Fitting a nanobody to a DUF3768 domain-containing protein

A lone histidine sits in a loop crowded with aspartates and glutamates on the target, a DUF3768 domain-containing protein from a Hyphomicrobiales bacterium. A 113-residue nanobody was modelled against this loop and the neighbouring strands, then mutated. Every structure and outcome here reflects a prediction model's view of the interface, and none was measured in a lab.

Target sequence: MEQLNYKIAQLNDECRQSGGRIGRLMLTEGFKVTFPIVDIAEINELVATYNDFNEENDPHSEHDMGFFDYQNYKIIWRIDYYDIDLNYRSEDPSNSQITTRVLTIMLASNY

Starting nanobody: QVQLVESGGGLVQPGRSLRLSCAASGYLVSPNFSAWYRQAPGKQRELVASINIYGSTKYADSVKGRFTISRDNGKNTVYLQMNSLKPEDTAVYYCNVLKGAYWGQGTQVTVSS

Backbone model:
Amino acid sequence: MEQLNYKIAQLNDECRQSGGRIGRLMLTEGFKVTFPIVDIAEINELVATYNDFNEENDPHSEHDMGFFDYQNYKIIWRIDYYDIDLNYRSEDPSNSQITTRVLTIMLASNY
Amino acid sequence: QVQLVESGGGLVQPGRSLRLSCAASGYLVSPNFSAWYRQAPGKQRELVASINIYGSTKYADSVKGRFTISRDNGKNTVYLQMNSLKPEDTAVYYCNVLKGAYWGQGTQVTVSS
């Protein structure tokens, strides 16, 4: 139980903290058109340092999604698990050899 | 904008059952996480049940064995089957797929003799 969720959370943290360089970063069009480059950089850093996980908001201890306020917007980040070719959902997100993690940053209104 | 509409609440006697539904609209991406929360008057909102993308579930100790969360991914609908209801289950029930980023109006469940 904890060991599998710990492994998934560890891999998700590595992806997020790397800004998606371990994996892939996707910024939605709505997010990109809303903010100048300097704000995008600041938001990327806030995602990388995000640590507000608890039993109420992350009951499966996966560290796969979070949100925070930035100016008048609510920003959501989430990690999705795809196969290496980005065609289908990964069969085993704890196995980094068959999984591409995609970190997406978006406005909550785009969800 | 995601809109989550909870339904199925009501006034019931102790020992009876209710089935709550959460219909979602406006999604751009399918949720990885779905959960039911509840808030009784004067108390903080608490997690009742959650289900992840793989179908693994978690329940608050106070509802284990009585409540069942399920999801129909084809309809973007999440359910909470509530059996053997007790007065302490009285609360406004909320579904959420955004880990608490937004909250809807909820649906009132009242369990009273």
């Amino acid at each position: 139980m904890e060991q599998l969720n710990y492994k998934i959370a560890q891999l998700n943290d590595e992806c997020r903290q790397s800004g998606g360089r371990i994996g892939r970063l996707m910024l939605t069009e709505g997010f990109k058109v809303t903010f100048p480059i300097v704000d995008i950089a600041e938001i990327n850093e806030l995602v990388a340092t995000y640590n507000d996980f608890n039993e109420e908001n992350d009951p499966h201890s996966e560290h796969d999604m979070g949100f925070f306020d930035y100016q008048n917007y609510k920003i959501i980040w989430r990690i999705d698990y795809y196969d290496i070719d980005l065609n289908y959902r990964s069969e085993d997100p704890s196995n980094s050899q068959i999984t591409t993690r995609v970190l997406t940053i978006m406005l909550a209104s785009n969800y | 904008q995601v809109q989550l509409v909870e339904s199925g609440g009501g006034l019931v006697q102790p020992g009876r059952s209710l089935r709550l539904s959460c219909a979602a609209s406006g999604y751009l991406v399918s949720p990885n996480f779905s959960a039911w929360y509840r808030q009784a008057p004067g108390k903080q909102r608490e997690l009742v049940a959650s289900i992840n993308i793989y179908g693994s579930t978690k329940y608050a100790d106070s509802v284990k064995g009585r409540f069942t969360i399920s999801r129909d991914n084809g309809k973007n609908t999440v359910y909470l089957q509530m059996n053997s209801l007790k007065p302490e289950d009285t609360a406004v029930y909320y579904c959420n797929v955004l880990k608490g980023a937004y909250w809807g109006q909820g649906t009132q469940v009242t369990v009273s003799s």

Numbering runs sequentially along each chain, with no antibody scheme. At the start, the binder's Phe33, Ser50, Asn52 and Lys58 surrounded that histidine, His60. Binder Lys99 formed salt bridges with target Asp58 and Asp64, while part of the CDR1 loop and Leu98 of CDR3 gathered around the target's Tyr111. Each variant was built on, and compared with, the best design so far, called the parent sequence.

Against the target, Ser30Tyr with Lys99Asn made for a worse predicted binder. In CDR1, Tyr30 kept a backbone hydrogen bond to target Arg78 and leaned on Arg89. In CDR3, Asn99 traded the salt bridges for hydrogen bonds to the backbone of target Asn57 and Met65. Removing a positive charge beside an acidic loop was the likelier cost.

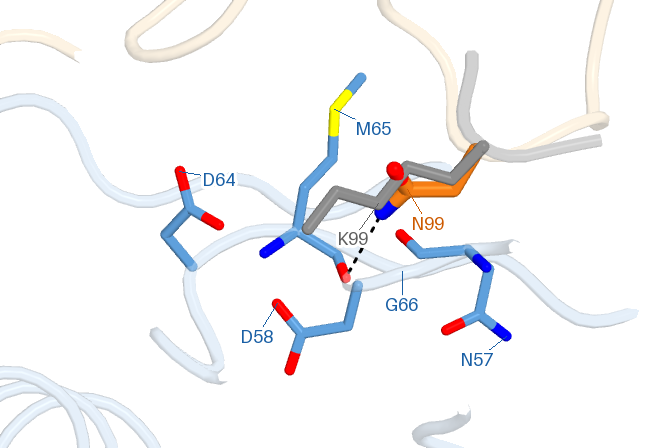
Lys99Asn, with the old side chain in gray, the new one in orange, and target residues including Asn57, Asp58, Asp64 and Met65 in blue. The close-ups each come from a single predicted structure, whose polar contacts are dashed; the description keeps to bonds found in a majority of the models.

The computed effect of Leu28Phe, Ser56Tyr and Leu98Asn was strongly unfavorable for binding. The variant could not be placed reliably, so its contacts are unknown. Both leucines had rested against target Tyr111, and binder Leu98 also against target Met65, nonpolar surfaces that a small amide would probably cover poorly.

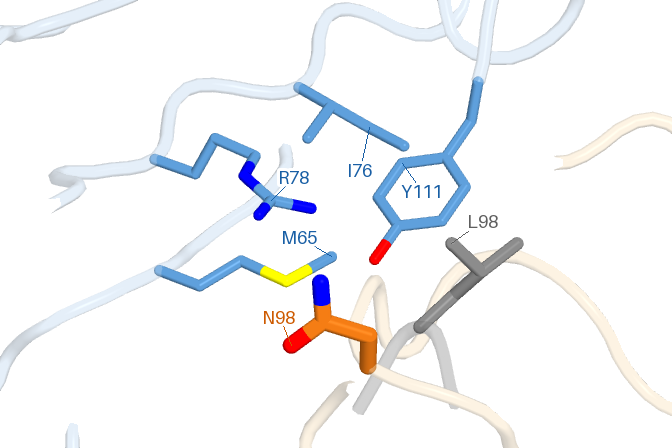
Leu98Asn laid onto the parent's pose, beside target Met65, Ile76, Arg78 and Tyr111.

Predicted affinity for the variant carrying Asn52Tyr, Ser56Leu and Gly100Trp fell sharply. Again, no trustworthy binding arrangement emerged. Asn52 in CDR2 had hydrogen-bonded to target Glu62, and Gly100 in CDR3 had grazed target Phe67. Large rings may not have fitted at those positions.

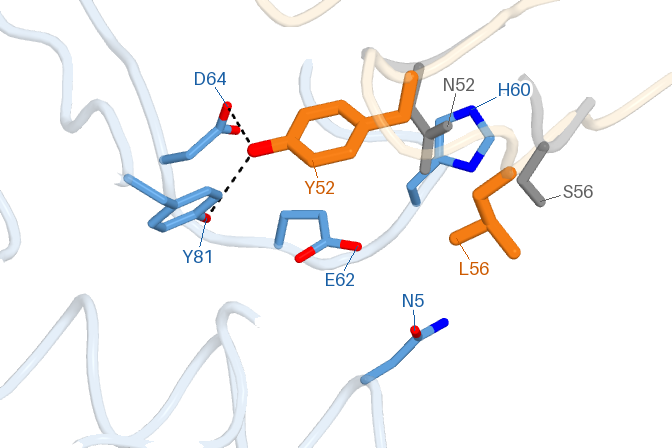
Asn52Tyr and Ser56Leu near target Asn5, His60 and Glu62.

Val29Met, Ser56Leu and Ala101Leu together were favorable in the prediction. In CDR3, Ala101 had reached only target Phe67, whereas Leu101 also lay against Met65, Lys74 and Ile76. Binder Leu56 settled against target His60, while binder Met29 gave up the valine's contacts with target Arg78 and Tyr111. Fuller coverage of a largely hydrophobic strand surface plausibly drove the gain, though no variant isolated it. All three mutations entered the parent sequence.

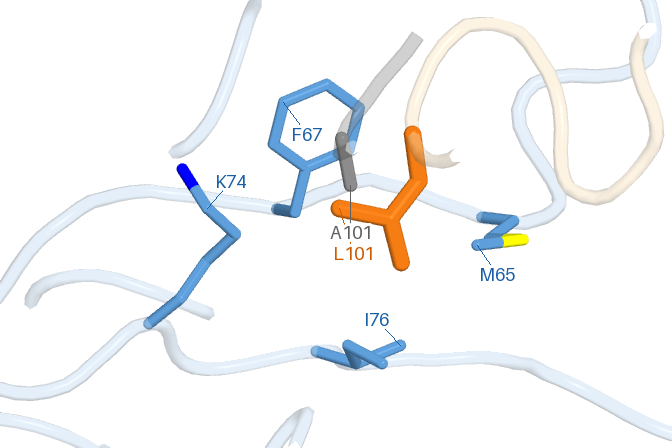
Ala101Leu with target Met65, Phe67, Lys74 and Ile76.

For Tyr54Asn with Leu56Lys, both in CDR2, the result was a loss of predicted binding. The binder's Tyr54 had spread across target Tyr81, Arg89 and Pro93 and hydrogen-bonded to the Ser90 backbone. The shorter asparagine retained only Tyr81, and the new lysine hardly reached target His60, so either mutation could have contributed.

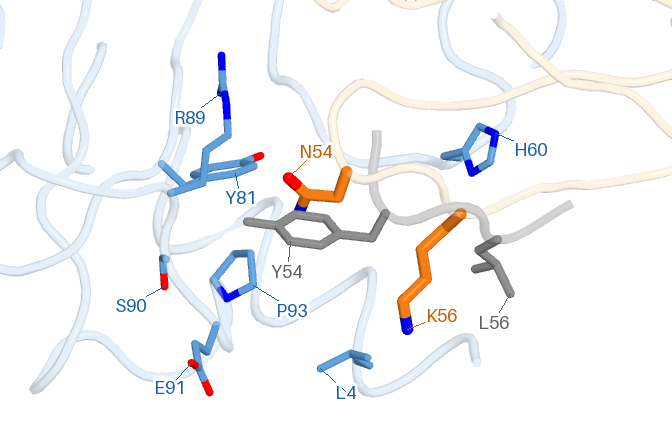
Tyr54Asn and Leu56Lys with target His60, Tyr81, Arg89, Ser90 and Pro93.

With Ser34Ala and Leu56Gln, the binder's modelled hold on the target tightened. Position 34 in CDR1 had no lasting target contact before or after. Binder Gln56 exchanged the leucine's packing against target His60 for glancing contact with Leu4, Asn5, His60 and Glu62. The contacts do not explain this gain. Both mutations were carried forward.

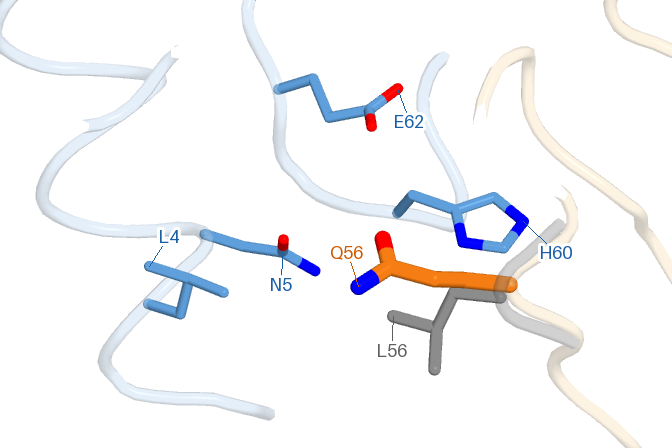
Leu56Gln among target Leu4, Asn5, His60 and Glu62.

Ile53Lys with Lys99His made for a far worse binder in the prediction. Binder Lys99 had been pairing with target Asp58, Glu62 and Asp64, and histidine, shorter and mostly uncharged, kept none of those salt bridges. In CDR2, Lys53 lay against target Tyr81 with its charge near the similarly charged Arg89. Either could have hurt, although the lost bridges echoed Lys99Asn.

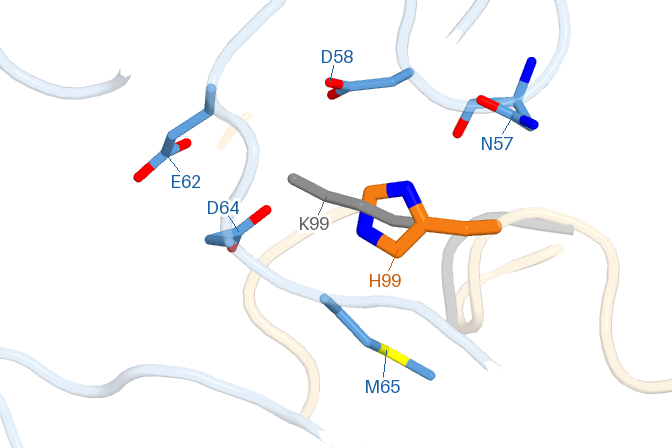
Lys99His beside target Asn57, Asp58, Glu62, Asp64 and Met65.

The effect of Ile53Leu and Leu98Ile on computed binding was unfavorable. Binder Leu53 rested against target Arg89, where the isoleucine had made a backbone hydrogen bond. Binder Ile98 still met target Met65 and Tyr111. The lost bond or the altered side-chain branching may have mattered, but the contacts offered little else.

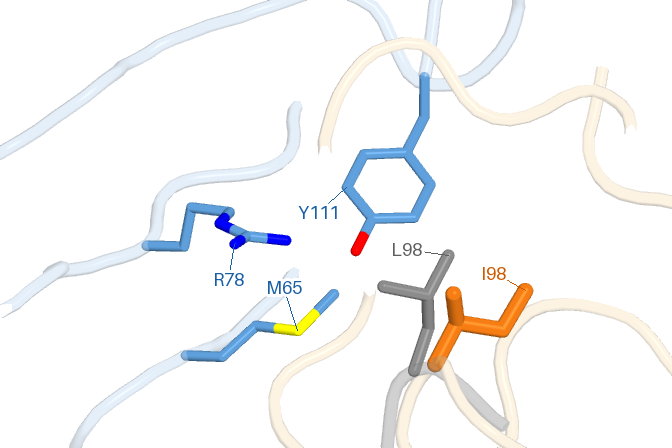
Leu98Ile with target Met65, Arg78 and Tyr111.

The expected affinity of the Asn52Asp and Tyr102Lys variant decreased greatly. No dependable pose was found. Judging from the parent, Asp52 would have put a negative charge beside target Glu62 and removed the amide that could donate a hydrogen bond to it. Tyr102 in CDR3 had only brushed target Ala108, but its replacement could also have contributed.

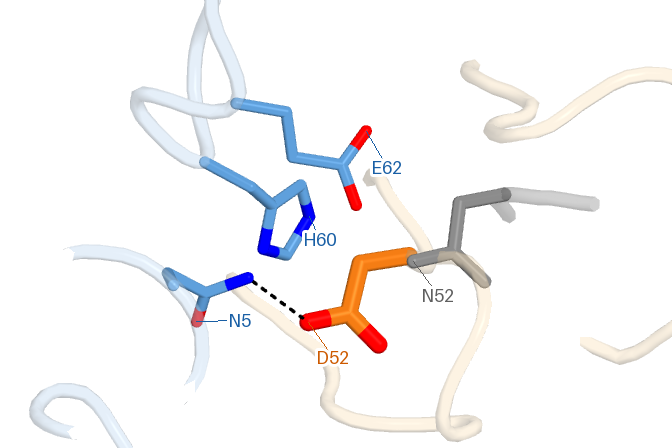
Asn52Asp near target Asn5, His60 and Glu62.

Pro31Gly paired with Ile53Lys was favorable for predicted binding. This time the binder's Lys53 formed salt bridges with target Asp64 and Asp80 and a hydrogen bond to the Ile79 backbone, while its own backbone stayed bonded to Arg89. These apparently outweighed repulsion from the nearby target Arg78. Gly31 in CDR1, like the proline, only skimmed target Arg89, though its flexibility may have helped the lysine settle. In hindsight, the earlier setback with Ile53Lys probably owed more to Lys99His or to the lysine's different placement. Pro31Gly and Ile53Lys joined the parent sequence.

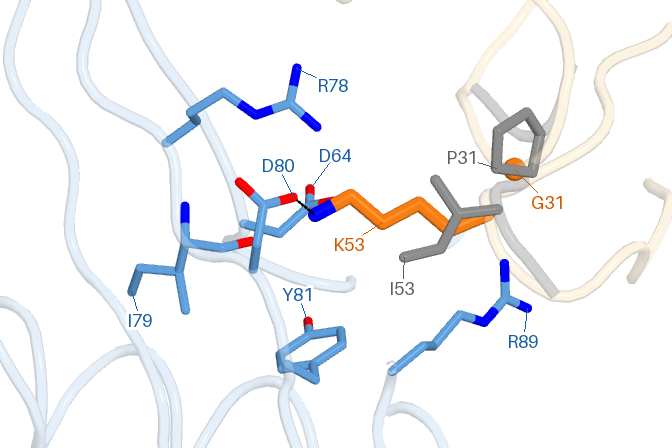
Ile53Lys and Pro31Gly with target Asp64, Arg78, Ile79, Asp80 and Arg89.

For Lys53Tyr with Tyr102Trp, modelled binding showed a large loss relative to the new parent. Binder Tyr53 had no salt bridges and occupied the target surface at Tyr81, Arg89 and Pro93. The binder's Tyr54 left target Tyr81 and Arg89 for Leu4 and Ile8, suggesting that the adjacent rings competed for one site. Binder Trp102 swapped a hydrogen bond to the target's Ala108 backbone for packing against Ala108 and Tyr111.

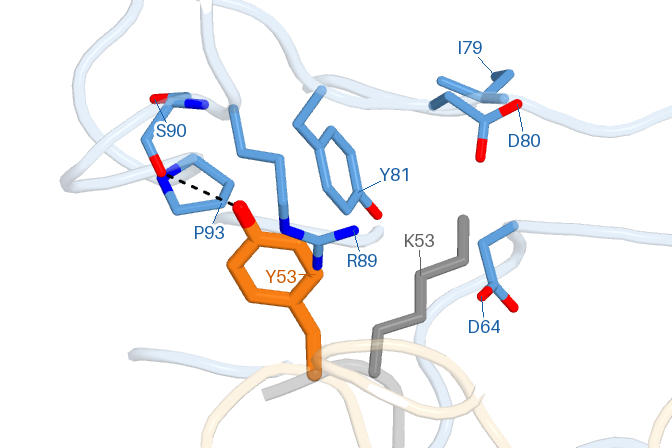
Lys53Tyr with target Asp64, Asp80, Tyr81, Arg89 and Pro93.

With Tyr27Asn and Tyr102Arg, the binder's predicted hold loosened considerably. In CDR1, Tyr27 had lain against target Tyr111, and the asparagine found no stable partner. Binder Arg102 preserved the hydrogen bond to the target's Ala108 backbone. That points toward the missing ring at position 27, although every variant that replaced Tyr102 also fared much worse.

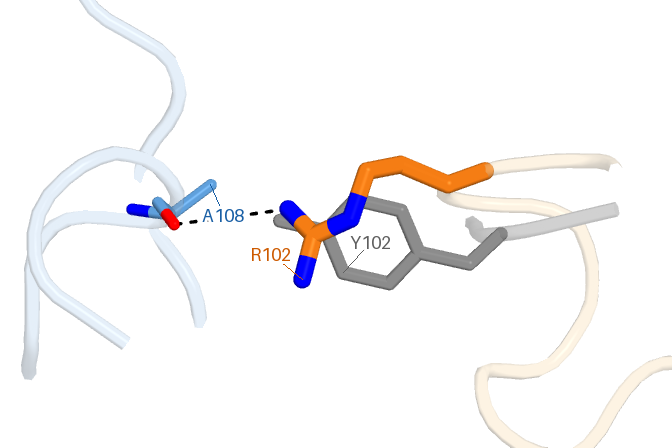
Tyr102Arg beside target Ala108.

Phe33Leu and Tyr54Gln made for a much poorer computed binder. In CDR1, Phe33 had covered target Pro59 and His60, but leucine reached only the proline. Binder Gln54 kept target Tyr81 and gained a hydrogen bond to Glu62, while losing Arg89, Ser90 and Pro93. The new polar contact seemed a poor substitute for broad aromatic surfaces.

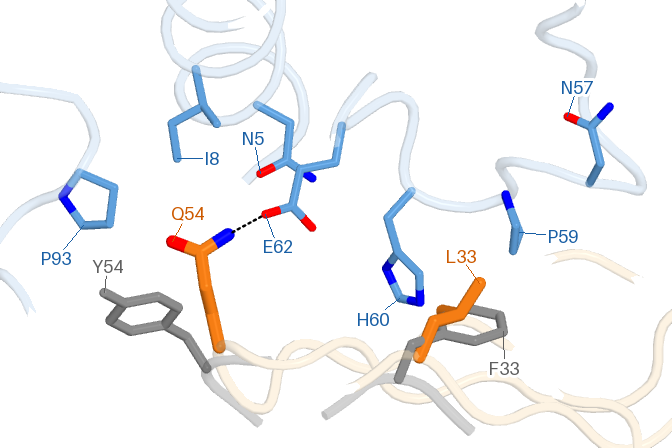
Tyr54Gln and Phe33Leu with target Pro59, His60, Glu62 and Pro93.

The combined effect of Gly26His, Asn32Gly and Lys58Gln was unfavorable for predicted binding. In CDR2, Lys58 had formed a salt bridge with target Glu55 and a hydrogen bond to the Pro59 backbone, whereas glutamine simply rested on His60. In CDR1, Gly32 lost the asparagine's hydrogen bond to target Arg78, and position 26 stayed at the fringe. Either polar loss could account for the decline.

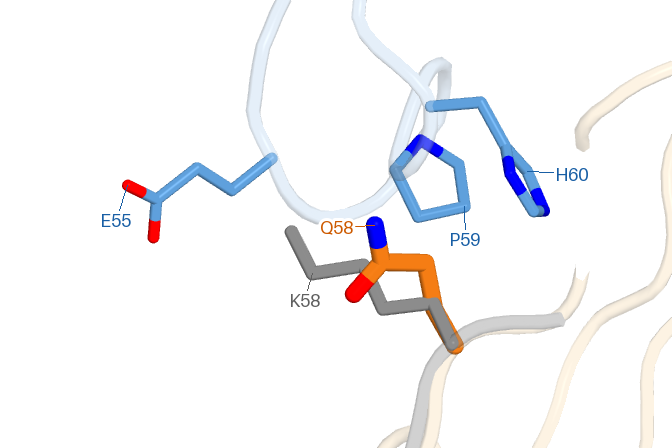
Lys58Gln with target Glu55, Pro59 and His60.

The computed affinity of the Gly31Glu and Lys53Ser variant was roughly maintained. Binder Ser53 kept the backbone hydrogen bond to target Arg89 but lost the bridges to Asp64 and Asp80. Binder Glu31 made a new salt bridge with target Arg89, which, along with relief of the repulsion near Arg78, may have compensated. The parent sequence stayed as it was.

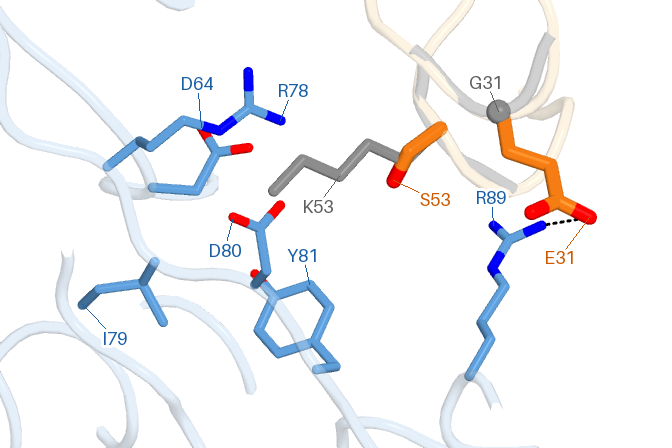
Lys53Ser and Gly31Glu with target Asp64, Arg78, Asp80 and Arg89.

Asn52Trp, Tyr54Met and Leu98Ile together were highly unfavorable in the prediction. Binder Trp52 kept target His60 and Glu62 and added Asn5 and Ile8, and binder Ile98 kept the leucine's partners. Binder Met54, however, retained only target Pro93, and binder Lys99 lost target Glu62 and Met65. The tryptophan's extra reach apparently could not offset these losses, and its bulk may have caused some.

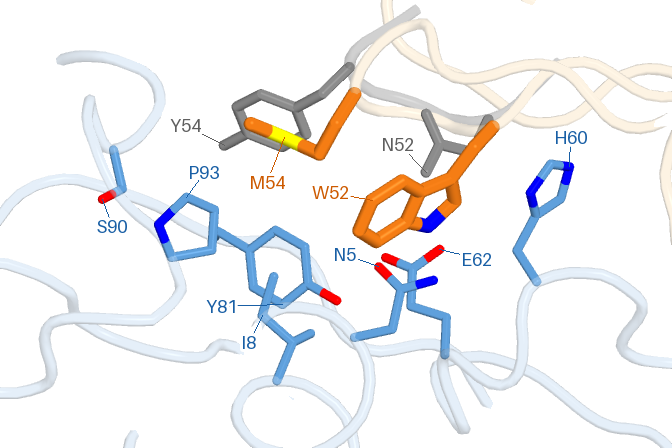
Asn52Trp and Tyr54Met with target Asn5, Ile8, His60, Glu62, Tyr81 and Pro93.

For Tyr27Ile with Leu98Pro, the result was weaker expected binding than the parent's. Binder Ile27 still touched target Tyr111, but binder Pro98 let go of it and kept only target Met65. The binder's Lys99 and Leu101 also lost some packing, perhaps because proline's constrained backbone reshaped CDR3.

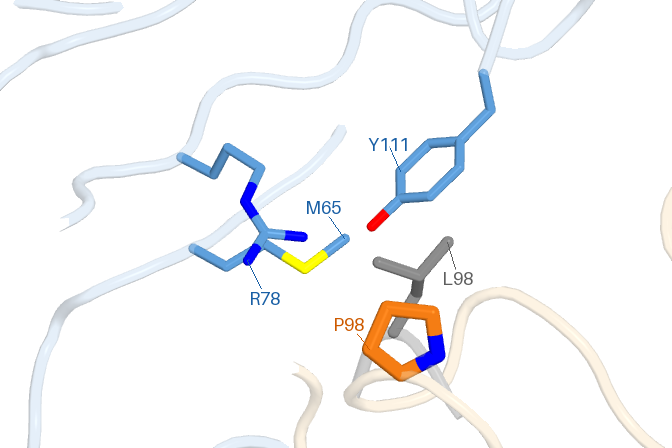
Leu98Pro with target Met65, Arg78 and Tyr111.

With Ser50Asp and Tyr54Phe, the modelled hold on the target loosened markedly. Lacking the hydroxyl, binder Phe54 lost the hydrogen bond to the target's Ser90 backbone, and it traded Arg89 for Ile8. Asp50 in CDR2 still hydrogen-bonded to target His60, but the binder's Phe33 lost touch with that histidine. Bringing negative charge to an already acidic loop probably added to the cost.

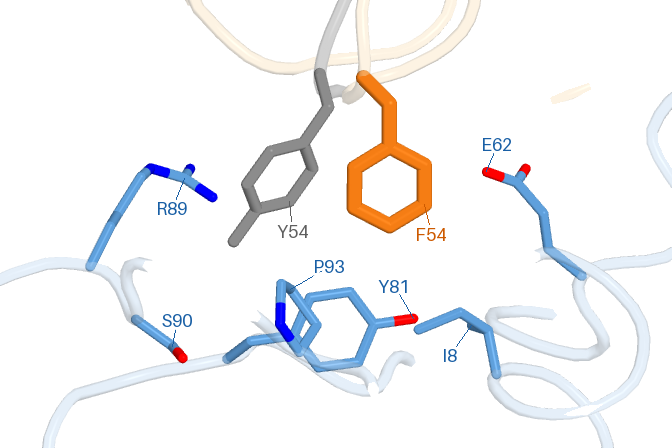
Tyr54Phe with target Ile8, Tyr81, Arg89, Ser90 and Pro93.

The best design overall carried Val29Met, Pro31Gly, Ser34Ala, Ile53Lys, Ser56Gln and Ala101Leu. It was predicted to be a far better binder than the starting nanobody, with a confidently modelled interface.

Final sequence: QVQLVESGGGLVQPGRSLRLSCAASGYLMSGNFAAWYRQAPGKQRELVASINKYGQTKYADSVKGRFTISRDNGKNTVYLQMNSLKPEDTAVYYCNVLKGLYWGQGTQVTVSS

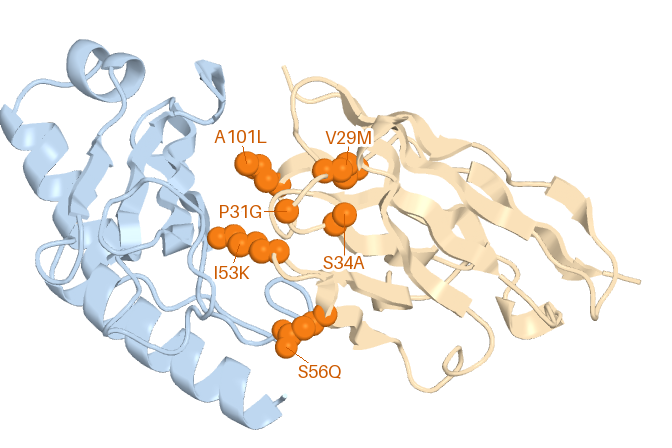
The final complex, with the target in pale blue, the binder in pale orange and the side chains that differ from the start as orange spheres.

Because mutations came in groups, the lessons for single positions are inferences. The predictions favored lysines facing the target's acids: binder Lys99 at Asp58, Glu62 and Asp64, binder Lys58 at Glu55, and binder Lys53 at Asp64 and Asp80. Serine served about as well at position 53 when binder Glu31 paired with target Arg89. Around target His60, they favored an aromatic Phe33 and small, neutral hydrogen-bonding side chains at binder positions 50 and 52, with Asn32 reaching target Arg78.

Elsewhere, the predictions favored close packing: leucine at binder position 101 over target Phe67 and Ile76, leucine at 98 against target Met65 and Tyr111, and tyrosines at 27 and 102 by the target's C-terminal end. At binder position 54 they favored tyrosine, with a ring for target Tyr81, Arg89 and Pro93 and a hydroxyl for the Ser90 backbone. They disfavored variants that put acids at binder positions 50 or 52, crowded 52 or 53 with rings, replaced Tyr54 or Leu98, or took the charge from Lys99.